# Substitutions in a minibinder against an anaerobic ribonucleotide reductase activator

The target is a bacterial anaerobic ribonucleoside-triphosphate reductase-activating protein: MNYGAIKYCDIANGVGVRTSLFVSGCRVQCPGCFNGEAQDFSYGLPFTRETADEIVESLRPSYVRGLSLLGGDPMEPEHQSELLALCELVIRELPEKDVWCYTGYVYDRDLVPGGRRYVEGVTDALLDCIDVLVDGPFIEAEKDITLRFRGSANQRLIDLAKTRETGQICLWSDGPVFGTHAM

The starting design is a helical minibinder of 72 residues: SEEAREREYEREQAFFKYLYDKFSEKYGAENFDEFLFENGLKWNFFERYFPDDELSDEEFREAMERFVERVL

The two are predicted to dock like this:
Amino acid sequence: MNYGAIKYCDIANGVGVRTSLFVSGCRVQCPGCFNGEAQDFSYGLPFTRETADEIVESLRPSYVRGLSLLGGDPMEPEHQSELLALCELVIRELPEKDVWCYTGYVYDRDLVPGGRRYVEGVTDALLDCIDVLVDGPFIEAEKDITLRFRGSANQRLIDLAKTRETGQICLWSDGPVFGTHAM
Amino acid sequence: SEEAREREYEREQAFFKYLYDKFSEKYGAENFDEFLFENGLKWNFFERYFPDDELSDEEFREAMERFVERVL
């Protein structure tokens, strides 16, 4: 697969300081999407073992919470096997780091057996590596700039470990609010 | 340039390492991520010093340390 960017020290795309991988290629076709380069599967650079090793090294510092997968759509079938390999490497080397994934697809429709982005023997393994799945397409009519880690009210932050364990959608919730009253 | 991007990355790492270390000393590490969520997106520290910042590494370190002490 190709990727458009890797953003280090990212605080915008998940909880904590993150390394964010922006894959190239998306078929979601969200209304009002102007990210034409991210839709192109050939855009950017080839994802290699060296790329994966650089991501792992960037995750090692104690202040880094984890890895975020986004860009085009990580759940496109062309991406899933390479992202699974990356996530397995991260879990093996750094089991304390989390994984967040952003998708325009819907978990319980598109990413289950028979779903349009379900890949037998791969999708379930990849989903088992993900701690929080932000699912659903961006919908301009439901845009809300006050939302944490999502752009529109239809999108969900899913606690995948709990959801897959219980068989019911469990939403991820924030920890306690913490502020120093500075800034 | 590639050198400028590497310098920005090194400075971002130094900032978050220093912030994390100082936050952890004062409050413990447990709530660092929530602290970043509540406060970090409002900060304009890097916008003031990037991309055309001509600070020496020492000047950057001093500005970083003053900023971190102020926000904690």

The site is mostly loops. From the binder's first helix, Phe16 lies against target Cys9, Ile11, Val17 and Tyr63, and Tyr20 against target Ser62 and Tyr63. From the second, Asp33 and Glu34 form salt bridges with target Arg65 and Arg148, respectively.

All structures and binding outcomes here are computed predictions, with no measurements behind them. Each trial modifies the template, the best design so far, and is compared with it.

## Trial 1: F16T and E34D

In silico, this variant's affinity falls far below the template's. No reliable pose emerges. Threonine probably cannot cover the hydrophobic patch under Phe16, and the shorter Asp34 may not reach target Arg148, but the effects cannot be separated.

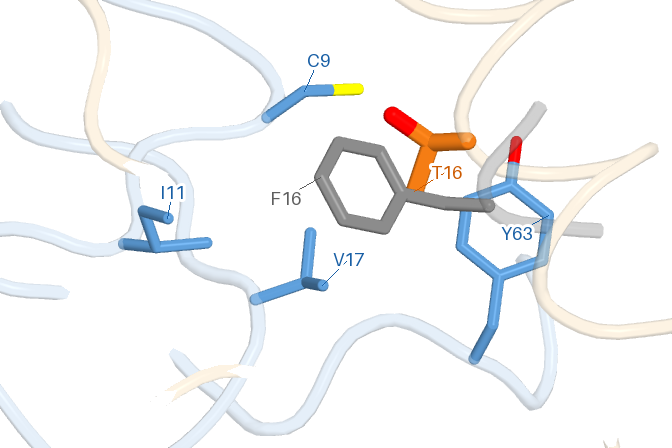
F16T beside target Cys9, Ile11, Val17 and Tyr63, with the old side chain gray, the new orange and the target blue. Here and below, any dashes link polar atoms that lie close in one sampled model; the text follows the consensus of the predictions, so the two can differ.

## Trial 2: F16M, R70K and V71F

These substitutions make predicted binding weaker. Met16 keeps target Cys9, Val17 and Tyr63 but loses Ile11, as does binder Leu41. Positions 70 and 71 make no lasting contact, so a flexible chain replacing the broad ring is the likeliest cause.

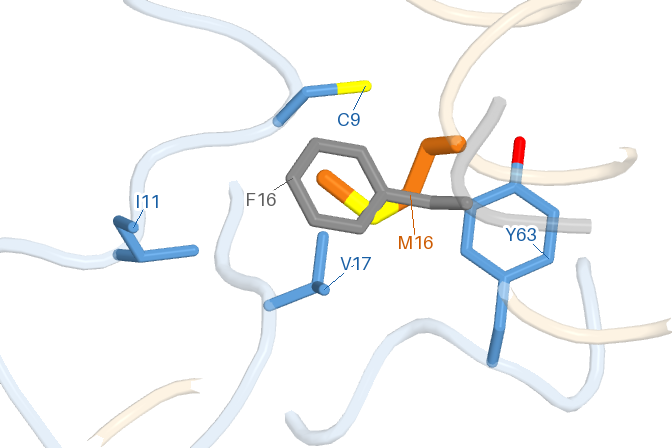
F16M with target Cys9, Ile11, Val17 and Tyr63.

## Trial 3: F16E and G40I

The likely result is a large loss of affinity. The binder adopts another pose, with Glu16 off the target and Ile40 against target Cys9. Burying a carboxylate in the hydrophobic patch would be costly, which may explain the move. The starting design remains the template.

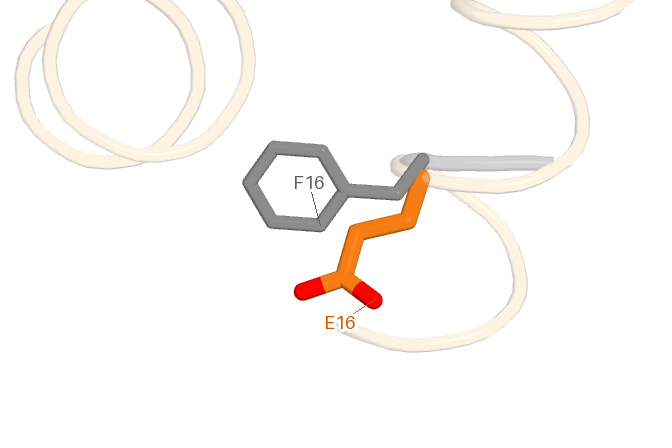
F16E, with the old binder laid onto the new pose and no target residue close enough to draw.

## Trial 4: L36V and F37Q

This variant is predicted to bind more strongly than the template. Leu36 touched target Gly16, whereas Val36 also reaches Ile11 and Val17. Gln37 retains the phenylalanine's contacts with target Arg148 and Phe149, and binder Phe32 gains target Tyr63, although Glu34 loses its salt bridge. Smaller side chains may let the second helix settle better. Both substitutions are carried forward.

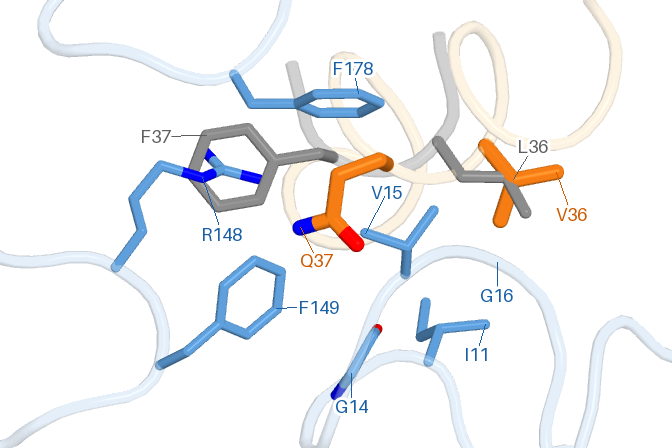
L36V and F37Q with target Ile11, Gly14 to Gly16, Arg148, Phe149 and Phe178.

## Trial 5: Y9R, E12A and N44Q

With these substitutions, modelled affinity rises. Arg9 and Ala12 keep their predecessors' partners, target Tyr8 and Cys9, while Gln44 stays off the interface. Binder Trp43 replaces Leu41 against target Ile11. Exchanging an acid for a methyl group beside the cysteine may help, though no substitution is isolated. This variant becomes the template.

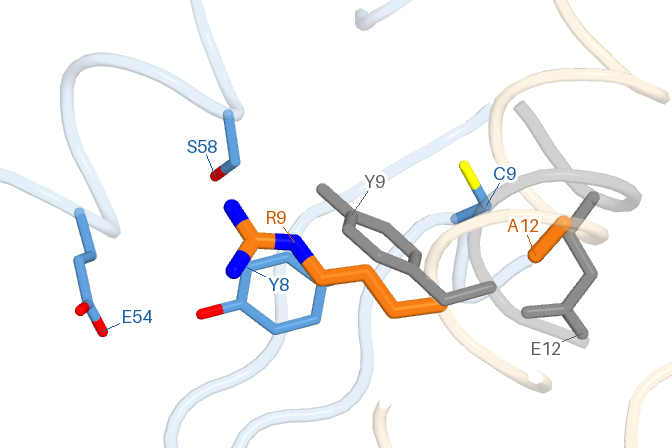
Y9R and E12A with target Tyr8, Cys9, Glu54 and Ser58.

## Trial 6: R9S and Q37K

Computed affinity declines sharply, and the pose shifts. Ser9 only grazes target Tyr8, and binder Trp43 leaves target Ile11. Lys37 gains a salt bridge to target Asp174 and a backbone hydrogen bond to Arg148, but these apparently do not compensate for the lost packing.

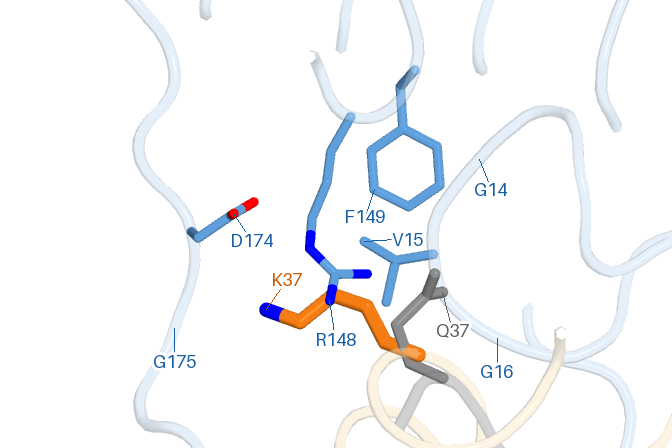
Q37K with target Gly14 to Gly16, Arg148, Phe149, Asp174 and Gly175.

## Trial 7: R9Y and F16M

The pair makes predicted binding much weaker. Tyr9 rests on target Tyr8 as arginine did, while Met16 again misses target Ile11. The repetition suggests that position 16 needs its ring, although losing the charge at position 9 may contribute.

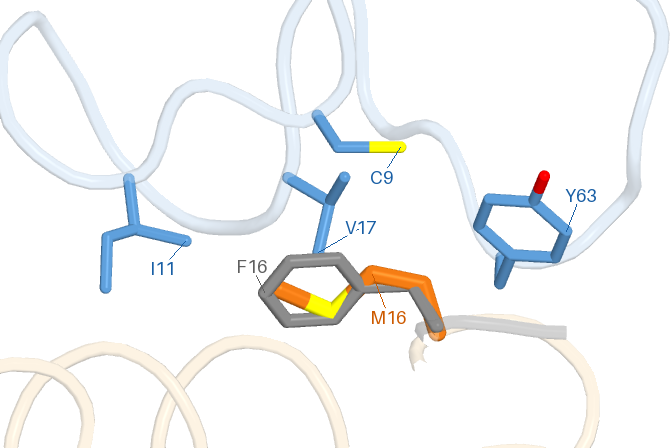
F16M against target Cys9, Ile11, Val17 and Tyr63.

## Trial 8: K17I, F32V and G40I

The forecast is a steep drop in affinity, and the model settles on no dependable pose. Lys17 and Phe32 both leaned on target Tyr63, while Gly40 skimmed target Ile11. Valine may be too short to replace the ring, and the branched isoleucines may fit poorly.

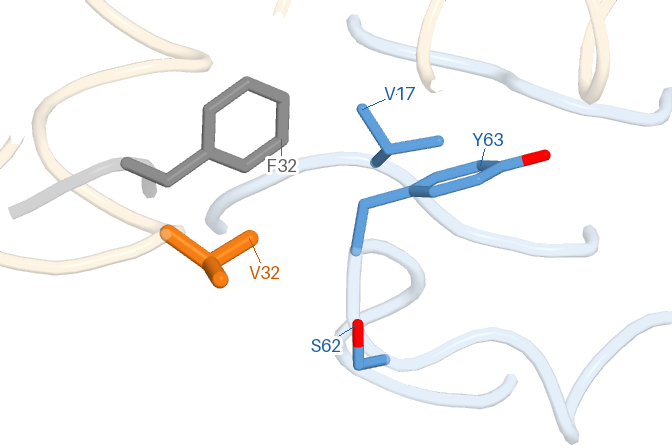
F32V with target Val17, Ser62 and Tyr63.

## Trial 9: R9G, Y20Q and D33Y

This variant is a far weaker binder in prediction, and its placement is uncertain. It removes the side chain against target Tyr8, the ring against Ser62 and Tyr63, and the acid paired with Arg65. Any of these losses could matter.

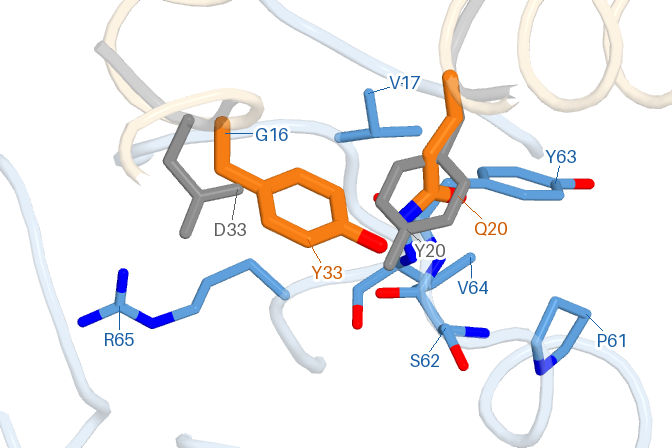
D33Y and Y20Q, laid onto the earlier design's pose, with target Gly16, Val17 and Pro61 to Arg65.

## Trial 10: Q13E, G40L and Y49L

Here predicted affinity rises. Leu40 packs against target Ile11, which glycine hardly reached, and binder Arg9 gains a salt bridge to target Glu54. Glu13, like the glutamine before it, stays at the margin, and Leu49 makes no persistent contact. The added hydrophobic packing and ion pair plausibly explain the gain. All three substitutions enter the template.

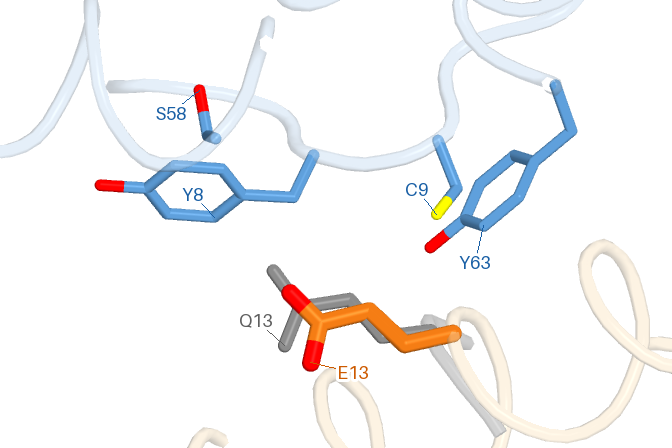
Q13E with target Tyr8, Cys9, Ser58 and Tyr63.

## Trial 11: A14E and E34R

In silico, affinity is on par with the template's. Position 14 stays clear of the target. Unlike Glu34 in this template, Arg34 touches it, at Gly175, and binder Phe23 and Tyr27 reach target Phe178. These peripheral contacts seem to add little, and the template stands.

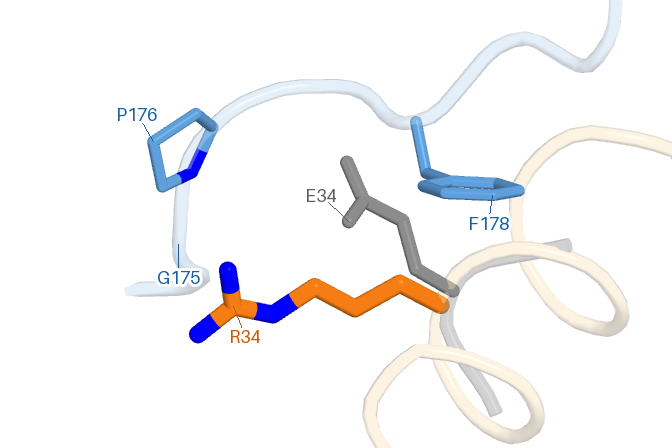
E34R with target Gly175, Pro176 and Phe178.

## Trial 12: E34R and D52E

These substitutions leave predicted binding about the same. Arg34 again meets target Gly175 and now hydrogen-bonds to the backbone of Pro176, while Glu52 remains outside the interface. An exposed hydrogen bond competes with water, which may explain its small return.

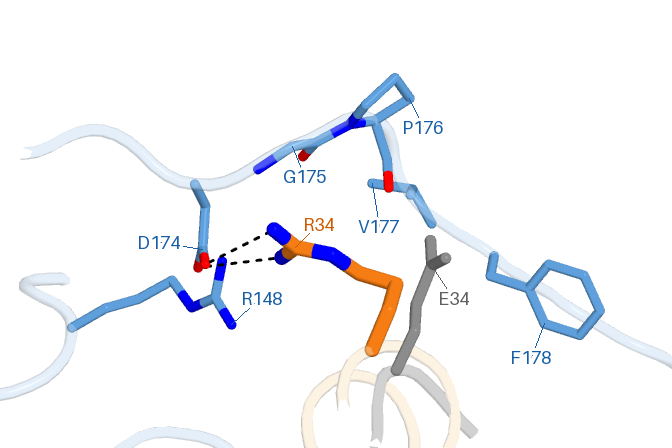
E34R with target Arg148 and Asp174 to Phe178.

## Trial 13: E13I, K17M and L40M

A loss of affinity is expected. Ile13 still brushes target Cys9 and Tyr63, Met17 rests on Tyr63, and Met40 on Ile11. With the partners unchanged, the contacts do not explain the decline.

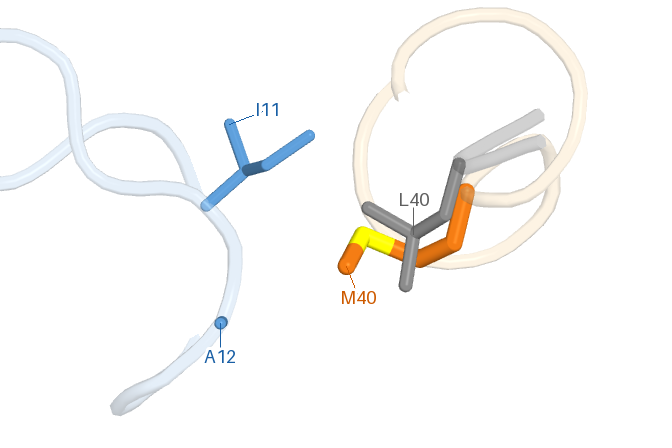
L40M with target Ile11 and Ala12.

## Trial 14: E2K, L41G and E54N

This variant is much like the template in modelled binding. None of these binder positions holds the target before or after. Leu41 has already left the interface, which probably explains why even glycine is tolerated. The variant is not retained.

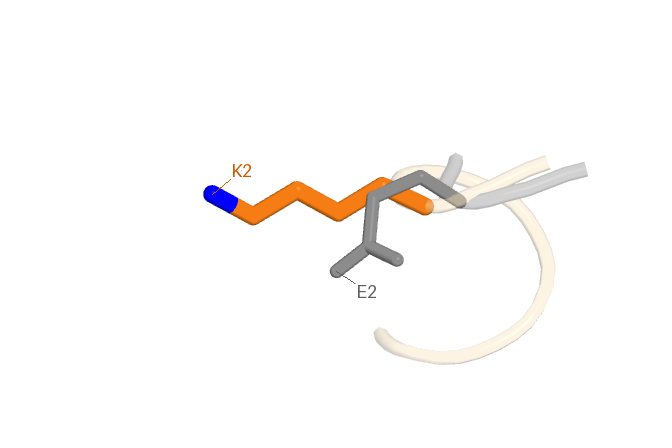
E2K, with no target residue close enough to draw.

## Trial 15: R9H, A12V and E13D

With these changes, computed affinity falls steeply. His9 keeps target Tyr8 but loses the salt bridge to target Glu54, as suits a shorter, mostly neutral side chain. Val12 may crowd target Cys9, while Asp13 stays marginal. The pose shifts, and binder Trp43 parts from target Ile11.

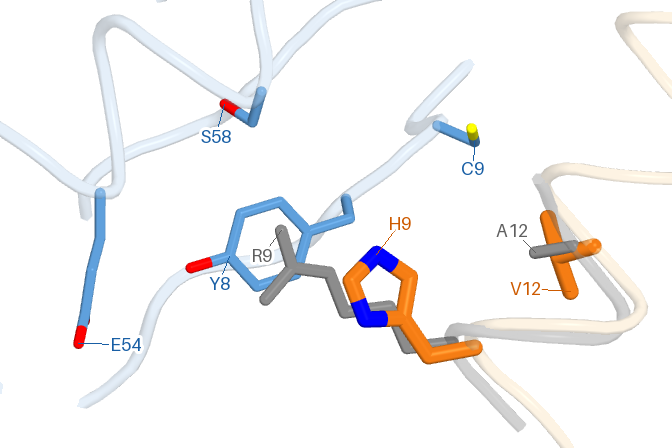
R9H and A12V with target Tyr8, Cys9, Glu54 and Ser58.

## Trial 16: K17A and D53S

In silico, affinity roughly matches the template's. Ala17 still touches target Tyr63, suggesting that the lysine's length and charge are dispensable. Loop position 53 is uninvolved either way. The template is unchanged.

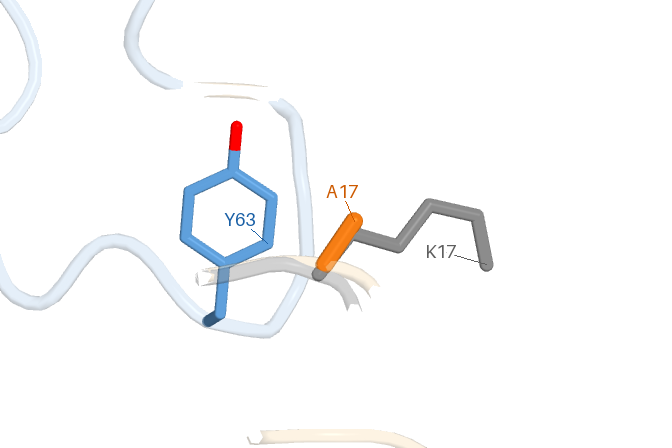
K17A with target Tyr63.

## Trial 17: R9K, K17E and D33A

These substitutions weaken predicted binding and shift the pose. Lys9 keeps target Tyr8 but, despite its charge, does not pair with target Glu54. Ala33 touches target Arg65 without a salt bridge and loses Gly16, while Glu17 stays on target Tyr63. The lost ion pairs are a plausible cause.

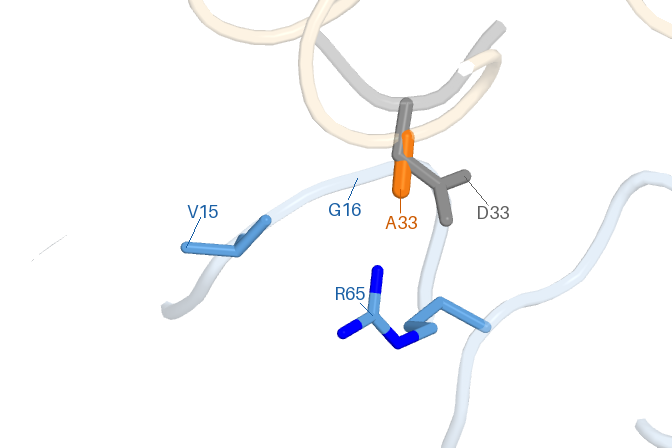
D33A with target Val15, Gly16 and Arg65.

## Trial 18: K17A and E54N

The prediction is probably no real difference in affinity. Ala17 again preserves the contact with target Tyr63, and binder position 54 remains away from the target. The template stays.

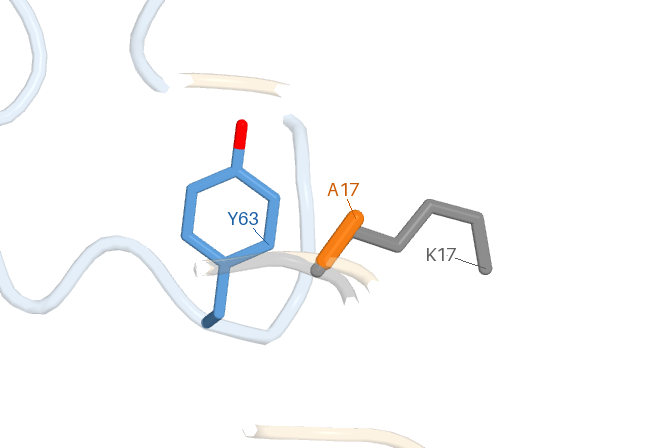
K17A beside target Tyr63.

## The resulting design

The best design overall comes from trial 10 and is predicted to bind far better than the starting design, with a confidently modelled interface: SEEARERERERAEAFFKYLYDKFSEKYGAENFDEFVQENLLKWQFFERLFPDDELSDEEFREAMERFVERVL

It carries Y9R, E12A, Q13E, L36V, F37Q, G40L, N44Q and Y49L.

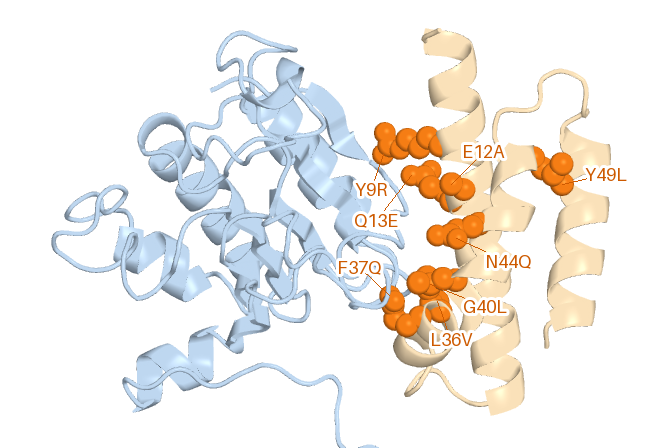
The final complex, with the target pale blue, the binder pale orange and side chains that differ from the start as orange spheres.

## What the target wants

The predictions favor a hydrophobic center built on binder Phe16, covering target Cys9, Ile11, Val17 and Tyr63. Aromatic Tyr20 and Phe32 flank target Tyr63, compact Val36 fits against target Gly16 and Val17, and Leu40 and Trp43 cover target Ile11. Position 12 appears best kept small beside target Cys9.

Around this center, they favor Arg9 paired with target Glu54, Asp33 paired with target Arg65, and neutral Gln37, which in the final model packs against target Val15 and Phe149 and hydrogen-bonds to the Gly16 backbone. Because substitutions came in groups, these individual preferences are inferences.

The predictions argue against replacing Phe16 with a small, flexible or charged residue, stripping the rings around target Tyr63, or giving up the salt bridges. Binder position 17 tolerates alanine, and extra contacts along target Gly175 to Phe178 bring no evident predicted benefit.